# Fitting a nanobody to the strands of an ATP synthase subunit

A face built largely from beta strands poses a chemical problem: greasy, aromatic and charged side chains lie close together, and a binder must cover the greasy ones without leaving buried charges unpaired. The target here is a Microgenomates group protein containing the N-terminal domain of the ATP synthase F1 delta/epsilon subunit.

Target sequence: MNMTDELLTVEISSPDKQIWHGTAESVSSENSAGVFDILPFHANFITIIEDKPIKIKTLDKTEEFKFANSILYVSLNKVLIYTL

Starting nanobody: QVQLQESGGGLVQSGGSLRLSCAASRNISSFFVMGWYRQAPGNQRELVASILFDGRTEYVDSVKGRFTISRDIAENTVYLQMNSLNPEDTAVYYCKGTIIAGGRAYDYWGKGTQVTVSS

Here is the predicted structure of the unmutated complex.
Amino acid sequence: MNMTDELLTVEISSPDKQIWHGTAESVSSENSAGVFDILPFHANFITIIEDKPIKIKTLDKTEEFKFANSILYVSLNKVLIYTL
Amino acid sequence: QVQLQESGGGLVQSGGSLRLSCAASRNISSFFVMGWYRQAPGNQRELVASILFDGRTEYVDSVKGRFTISRDIAENTVYLQMNSLNPEDTAVYYCKGTIIAGGRAYDYWGKGTQVTVSS
Repeated sequence: MNMTDELLTVEISSPDKQIWHGTAESVSSENSAGVFDILPFHANFITIIEDKPIKIKTLDKTEEFKFANSILYVSLNKVLIYTL
Repeated sequence: QVQLQESGGGLVQSGGSLRLSCAASRNISSFFVMGWYRQAPGNQRELVASILFDGRTEYVDSVKGRFTISRDIAENTVYLQMNSLNPEDTAVYYCKGTIIAGGRAYDYWGKGTQVTVSS
């Protein structure tokens, strides 16, 4: 199985625009319960991230974003980060 | 209190169609995501289809091309159009909705509606 079969599709959006889009090996951040990691084939998951780094590990590098408030939604190997 | 009420289930022959409805007691624009899940006897409840607040939809592979999730905001209703049904689609179908409020996600489930597909 090659690496592309195990990648997440990730989108970061606000109401007005798409901020970032790509594929990733993992997405990591922190909610009120603590740090978490999203890997491919993760179960459905919704959480809120408040003023914590969101790290997106791509094949080439790690991207980092930080927003005052965002919703992180995981479904069907896709991660949507919707900033409020 | 948020209530979800499914309807439209029943007995149908293989190859047939059914449309499920999920009526919400609140404006469905307030849901971050709504979706349909199903559970066959002896199995775990599984996602079938979902529709996000912005209207984009997702489907599991086994129903792609046969099922369509949609919503009518004015009627506060989410639909699941099920075409080309086969016996493997036999299950109780549940509506789910998630509201984000006060920094938390709240899930609501309907009571389910039985779909039975005869060969």

All structures and binding effects described here are computed, and none is a laboratory measurement. Numbering runs sequentially along each chain and follows no antibody scheme. Changes are always in the nanobody, and each variant is built on and compared with the reference, the best design up to that point.

## Contacts across the three CDR loops

Q: Tyr59 grazes target Leu76, and Ile100 packs against target Ile48 and Ile71. What follows from tryptophan in place of Tyr59 and valine in place of Ile100?

A: This variant is a better predicted binder and becomes the reference. Both positions keep their partners, while the nanobody's Glu58 gains a hydrogen bond to target Tyr73. A small shift in fit may be responsible, but neither change can be credited alone.

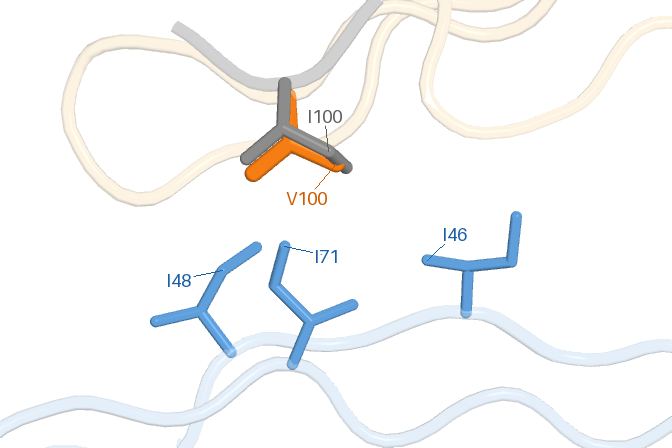
Valine in place of Ile100 near target Ile46, Ile48 and Ile71, with the old side chain gray, the new one orange and target residues blue. These views use one predicted model apiece and draw its polar contacts as dashes; the text goes by what most predictions agree on, which may be fewer bonds.

Q: Val33 rests on target Tyr73, and Phe53 on target Tyr82. How does alanine in place of Val33 fare with leucine in place of Phe53?

A: The variant is predicted to bind far more weakly. No reliable pose emerges. Both side chains shrink, probably leaving the tyrosines less well covered.

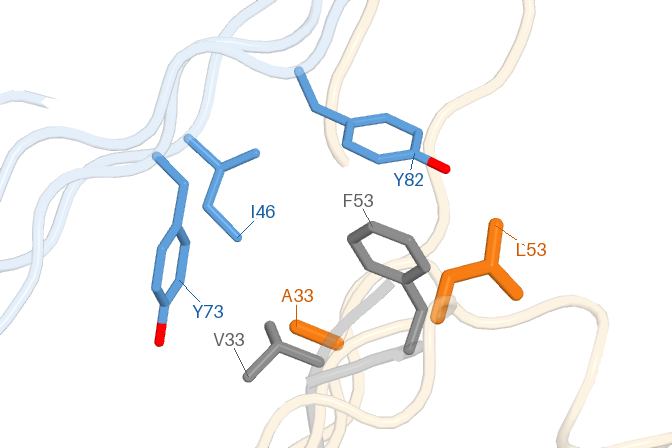
Alanine in place of Val33 and leucine in place of Phe53, with target Ile46, Tyr73 and Tyr82.

Q: Glu58 hydrogen-bonds to target Tyr73 and Ser75 and forms a salt bridge with target Lys78, while Gly103 brushes target Ile48. What about aspartate in place of Glu58 and lysine in place of Gly103?

A: The variant ranks higher and is the new reference. Asp58 gives up the hydrogen bonds but keeps the salt bridge and packs against target Leu76. Lys103 lies against target Glu50 in a new salt bridge. Either the shorter acid's fit or the added charge pair could explain the gain.

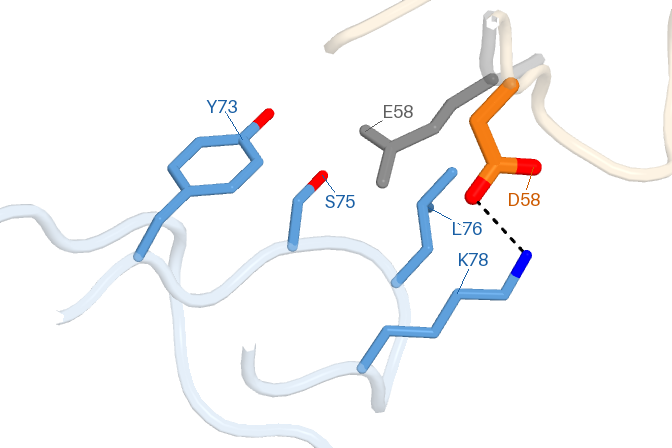
Aspartate in place of Glu58, with target Tyr73, Ser75, Leu76 and Lys78.

Q: Phe53 meets target Tyr82, Arg56 forms a salt bridge with target Glu11, and Thr98 packs against target Ile46. What happens with isoleucine in place of Phe53, leucine in place of Arg56 and isoleucine in place of Thr98?

A: Predicted binding is much worse, and the complex cannot be placed with confidence. Leucine cannot pair with a carboxylate, a plausible cost, though the lost ring or the added bulk at 98 may also matter.

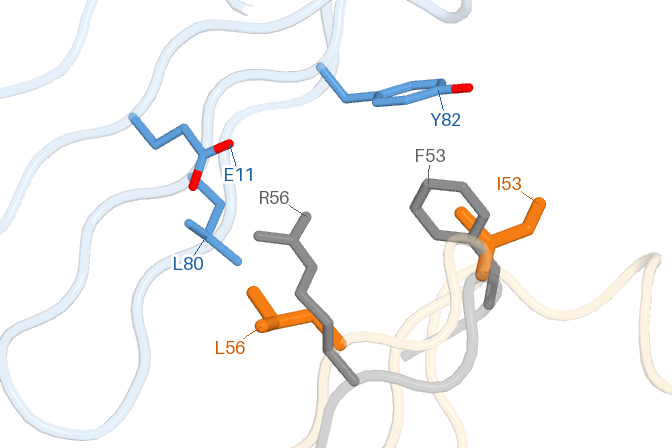
Leucine in place of Arg56 and isoleucine in place of Phe53, with target Glu11, Leu80 and Tyr82.

## The CDR3 edge and its partners

Q: Val33 contacts target Tyr73, Lys103 pairs with target Glu50, and Arg104 skims target Ile48. How do tryptophan in place of Val33, asparagine in place of Lys103 and methionine in place of Arg104 perform?

A: They make a far poorer predicted binder. Trp33 packs against target Ile46 and Tyr73 and hydrogen-bonds to the latter, Asn103 packs and hydrogen-bonds with Glu50, and Met104 still skims Ile48. The nanobody's Ala105, however, loses Ile46, so the large indole may be displacing CDR3.

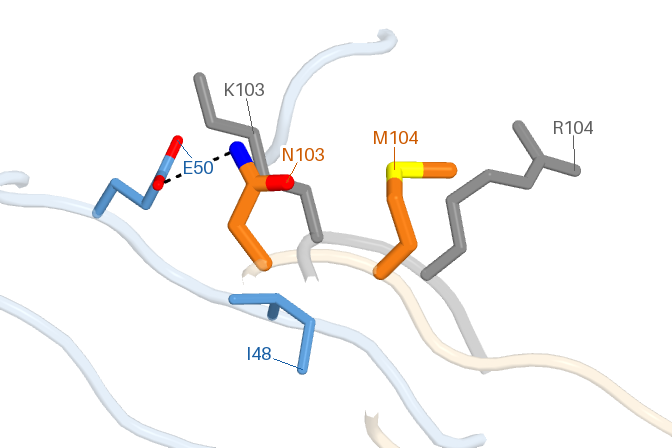
Asparagine in place of Lys103 and methionine in place of Arg104, with target Ile48 and Glu50.

Q: Arg56 and Lys103 pair with target Glu11 and Glu50, respectively. What comes of valine in place of Arg56 and methionine in place of Lys103?

A: The changes are predicted to impair binding severely. Val56 holds no lasting contact. Met103 spreads over target Ile48, Glu50 and Asn69, while the nanobody's Val100 loses Ile48 and its Ala105 loses Ile46. The new packing apparently cannot repay the lost interactions.

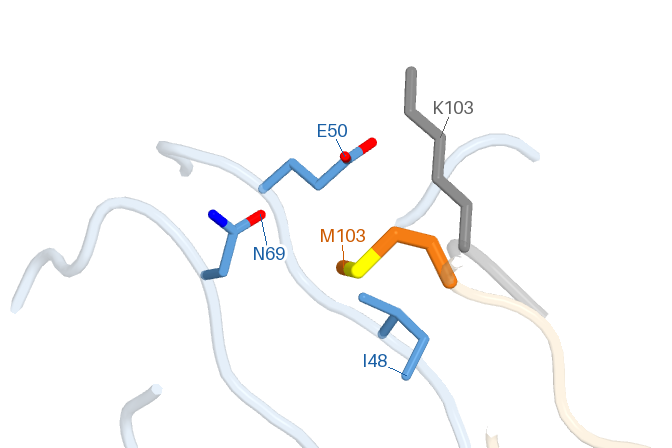
Methionine in place of Lys103, with target Ile48, Glu50 and Asn69.

Q: Arg56 pairs with target Glu11, Val100 sits on target Ile48 and Ile71, and Arg104 grazes that Ile48. What of threonine in place of Arg56, isoleucine in place of Val100 and isoleucine in place of Arg104?

A: This variant ranks far lower. Ile100 keeps both partners, but neither Thr56 nor Ile104 stays in touch with the target. The missing salt bridge is the likeliest cause.

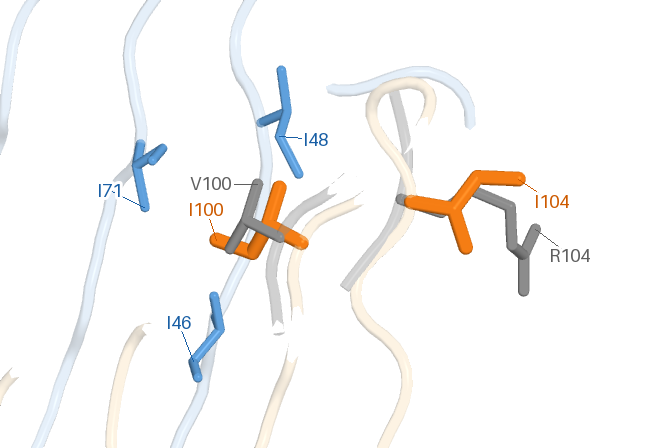
Isoleucine in place of both Val100 and Arg104, with target Ile46, Ile48 and Ile71.

## CDR2 and the residues around it

Q: Leu52 packs against target Tyr73, Asp58 against target Leu76 and Lys78, and Thr98 against target Ile46. What results from threonine in place of Leu52, serine in place of Asp58 and phenylalanine in place of Thr98?

A: The variant is predicted to bind much worse. Its pose is uncertain, so the reasons are conjecture: less greasy surface at 52, no charge for Lys78, or crowding at 98.

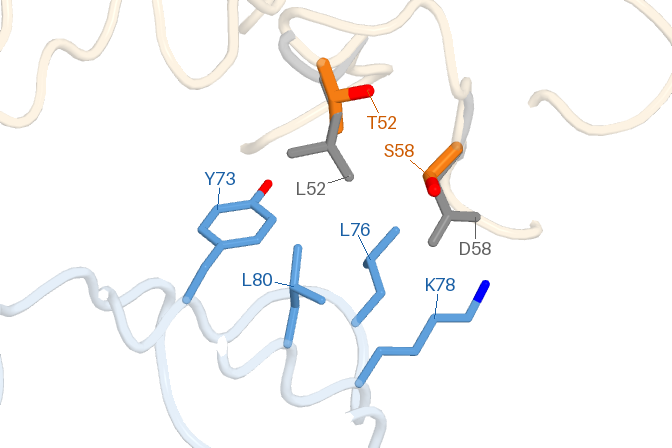
Serine in place of Asp58 and threonine in place of Leu52, overlaid on the reference pose, with target Tyr73, Leu76, Lys78 and Leu80.

Q: Leu52 lies on target Tyr73, and Trp59 brushes target Leu76. How does threonine in place of Leu52 fare with leucine in place of Trp59?

A: The result is a much poorer predicted binder. Both positions keep their partners, so the contacts do not explain it. Smaller side chains may fill the space less well or give the loop less support.

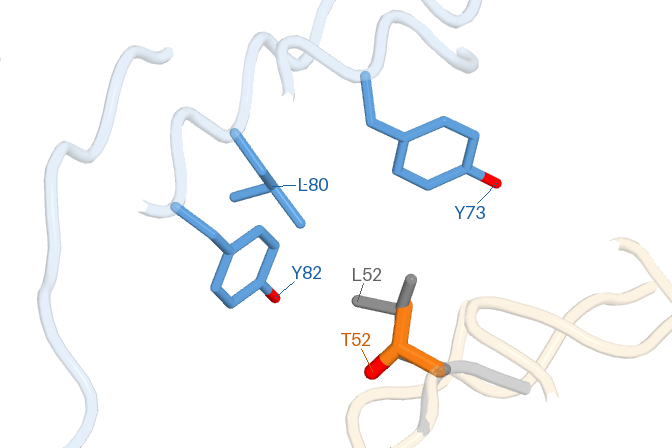
Threonine in place of Leu52, with target Tyr73, Leu80 and Tyr82.

Q: Arg56 forms its salt bridge with target Glu11, and Arg104 lightly touches target Ile48. What about alanine in place of Arg56 and leucine in place of Arg104?

A: The variant is predicted to bind far more weakly. Ala56 has no stable partner, whereas Leu104 keeps the light touch. Since the visible loss is at 56, suspicion falls there.

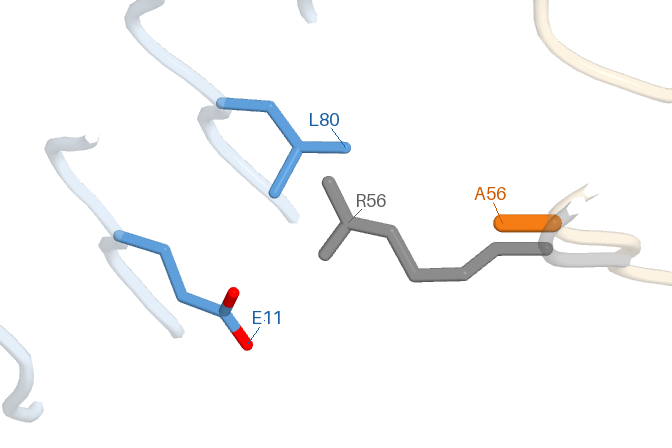
Alanine in place of Arg56, with target Glu11 and Leu80.

Q: Arg56 pairs with target Glu11, and Asp58 pairs with target Lys78 while touching target Leu76. What follows from asparagine in place of Arg56 and arginine in place of Asp58?

A: The variant ranks far lower, with no trustworthy pose. A neutral amide replaces one charge and the other is reversed, which probably sets arginine against a repelling lysine.

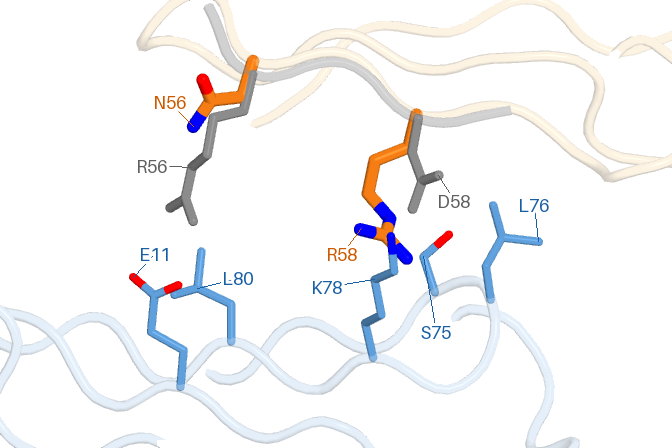
Arginine in place of Asp58 and asparagine in place of Arg56, overlaid on the reference pose, with target Glu11, Ser75, Leu76, Lys78 and Leu80.

Q: Phe32 covers target Ile46, Ile71 and Tyr73, while Arg56 and Asp58 pair with target Glu11 and Lys78. How do leucine in place of Phe32, tyrosine in place of Arg56 and isoleucine in place of Asp58 perform?

A: They are predicted to impair binding greatly, and no dependable arrangement is found. Losing a broad ring along with both charges may simply remove too much.

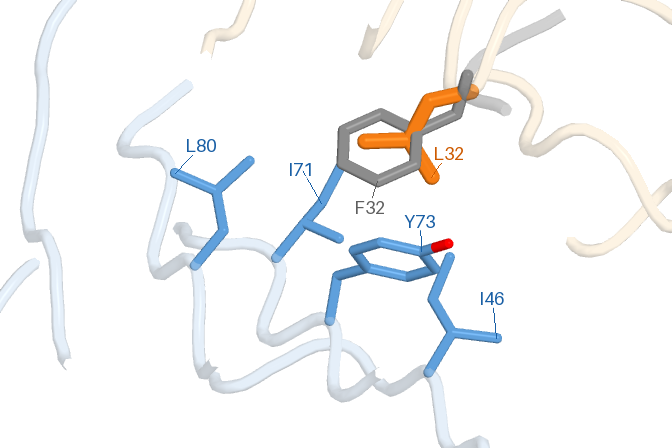
Leucine in place of Phe32, with target Ile46, Ile71, Tyr73 and Leu80.

Q: Asp58 touches target Leu76 and pairs with target Lys78, and Trp59 grazes that Leu76. What happens with glutamate in place of Asp58 and tyrosine in place of Trp59, both starting residues?

A: This variant is predicted to bind worse. Glu58 retains the salt bridge but not the packing on Leu76, and Tyr59 still grazes that leucine. The shorter acid, the larger ring or both seem to fit better.

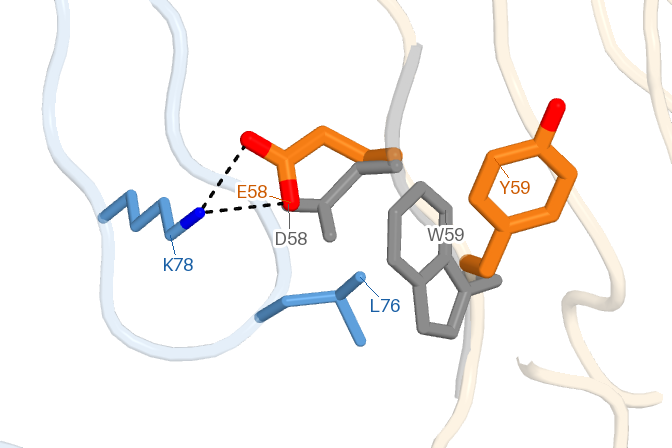
Glutamate in place of Asp58 and tyrosine in place of Trp59, with target Leu76 and Lys78.

## The surface around target Tyr73 and Ile46

Q: Phe32, Val33 and Leu52 all meet target Tyr73, with Phe32 also reaching target Ile46 and Ile71. What comes of tyrosine in place of Phe32, leucine in place of Val33 and alanine in place of Leu52?

A: The variant is a far poorer predicted binder, and its placement is unresolved. An added hydroxyl, extra bulk and a cavity could each disturb this closely packed cluster.

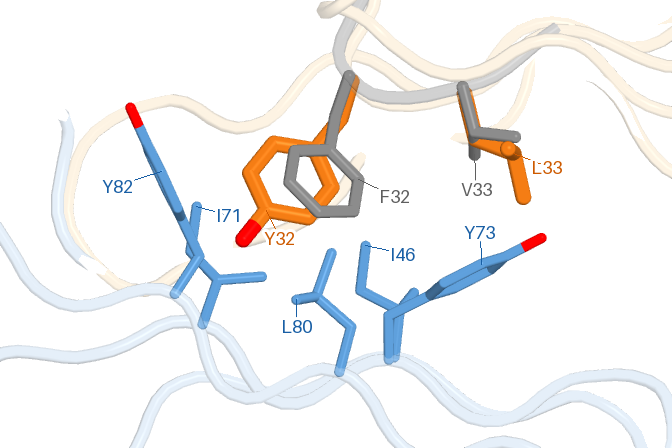
Tyrosine in place of Phe32 and leucine in place of Val33, overlaid on the reference pose, with target Ile46, Ile71, Tyr73, Leu80 and Tyr82.

Q: Phe53 rests on target Tyr82, Arg56 pairs with target Glu11, and Trp59 brushes target Leu76. What of tyrosine in place of Phe53, lysine in place of Arg56 and methionine in place of Trp59?

A: Predicted binding is much weaker. Tyr53 and Met59 keep their contacts, but Lys56 only just reaches Glu11 and forms no salt bridge. Arginine's length and broad guanidinium group may matter as well as its charge.

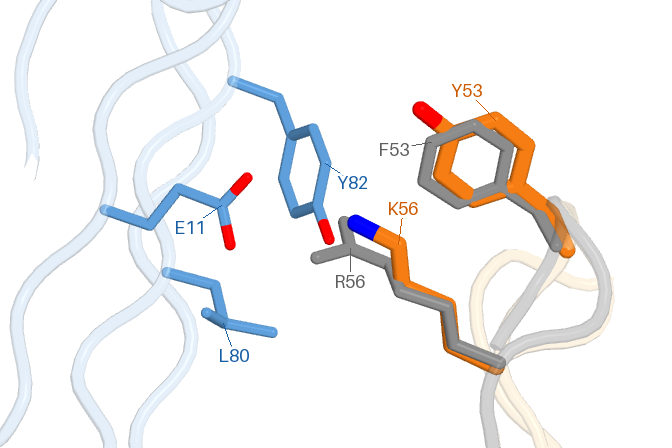
Tyrosine in place of Phe53 and lysine in place of Arg56, with target Glu11, Leu80 and Tyr82.

Q: Val33 meets target Tyr73, Arg56 pairs with target Glu11, and Thr98 meets target Ile46. How do alanine in place of Val33, histidine in place of Arg56 and tyrosine in place of Thr98 fare?

A: The variant ranks far lower and yields no credible pose. Alanine offers less surface, histidine is short and mostly neutral, and tyrosine may be too large for its site.

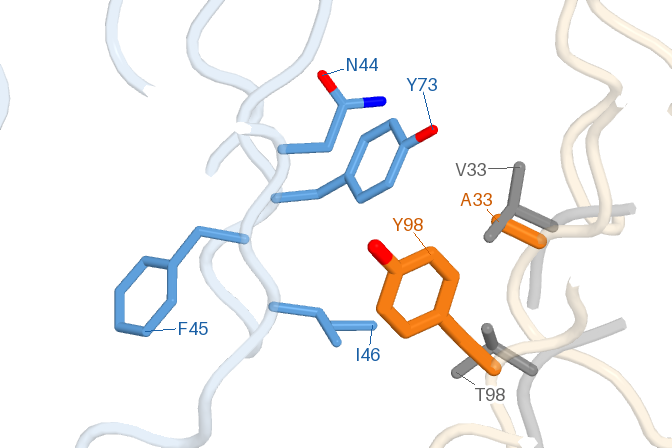
Tyrosine in place of Thr98 and alanine in place of Val33, with target Asn44, Phe45, Ile46 and Tyr73.

Q: Thr98 and Ala105 pack against target Ile46, and Arg104 skims target Ile48. What results from serine in place of Thr98, glycine in place of Arg104 and valine in place of Ala105?

A: This variant is predicted to bind more tightly and becomes the reference. Ser98 now only grazes Ile46, Val105 packs against it, and Gly104 still skims Ile48. Serine may make room for valine while glycine lets the loop adjust. The nanobody's Lys103 loses its packing and salt bridge with target Glu50, so that pairing appears dispensable.

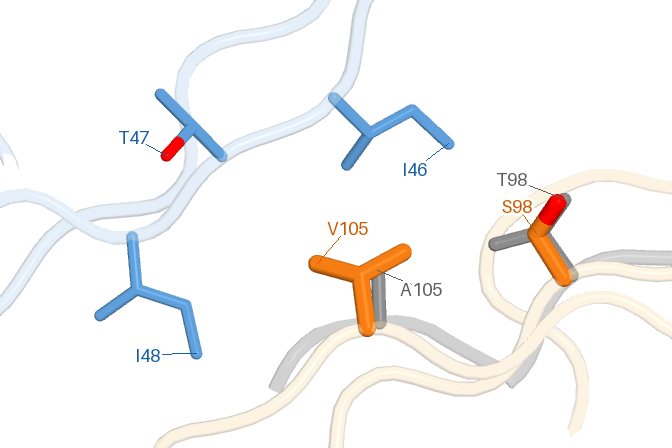
Valine in place of Ala105 and serine in place of Thr98, with target Ile46, Thr47 and Ile48.

## What this target asks of a binder

That last variant is the best overall, a far better predicted binder than the start, with a confidently modelled interface. It carries Asp58, Trp59, Ser98, Val100, Lys103, Gly104 and Val105.

Final nanobody: QVQLQESGGGLVQSGGSLRLSCAASRNISSFFVMGWYRQAPGNQRELVASILFDGRTDWVDSVKGRFTISRDIAENTVYLQMNSLNPEDTAVYYCKGSIVAGKGVYDYWGKGTQVTVSS

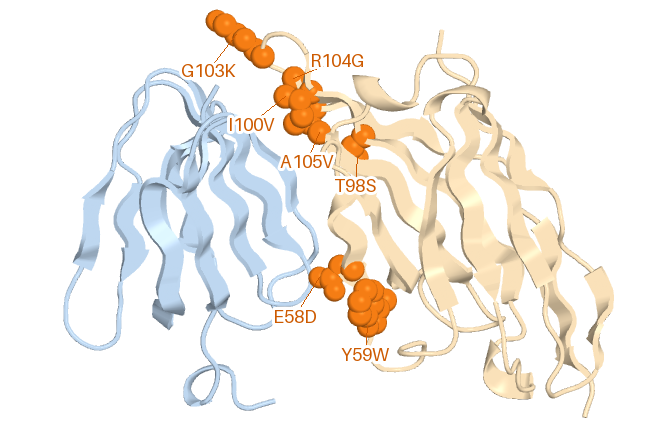
The whole final complex, with the target pale blue, the nanobody pale orange and side chains that differ from the start as orange spheres.

The predictions favor a nonpolar core of well-matched sizes. Nanobody Phe32, Val33 and Leu52 cover target Tyr73, with Phe32 also on target Ile71, and Phe53 meets target Tyr82. Valines at 100 and 105 cover target Ile48, Ile71 and Ile46. From the framework, Leu47 packs against target Leu76 and Tyr37 hydrogen-bonds to target Asn44.

For charge, they favor arginine at 56 facing target Glu11 and aspartate at 58 facing target Lys78. Tryptophan at 59 and small residues at 98 and 104 accompany the best result.

The predictions argue against replacing Arg56, even with lysine, removing the acid at 58, enlarging position 98, or reshaping the cluster on target Tyr73. Because every variant combines changes, these preferences are inferred from patterns, and none is established for a single residue alone.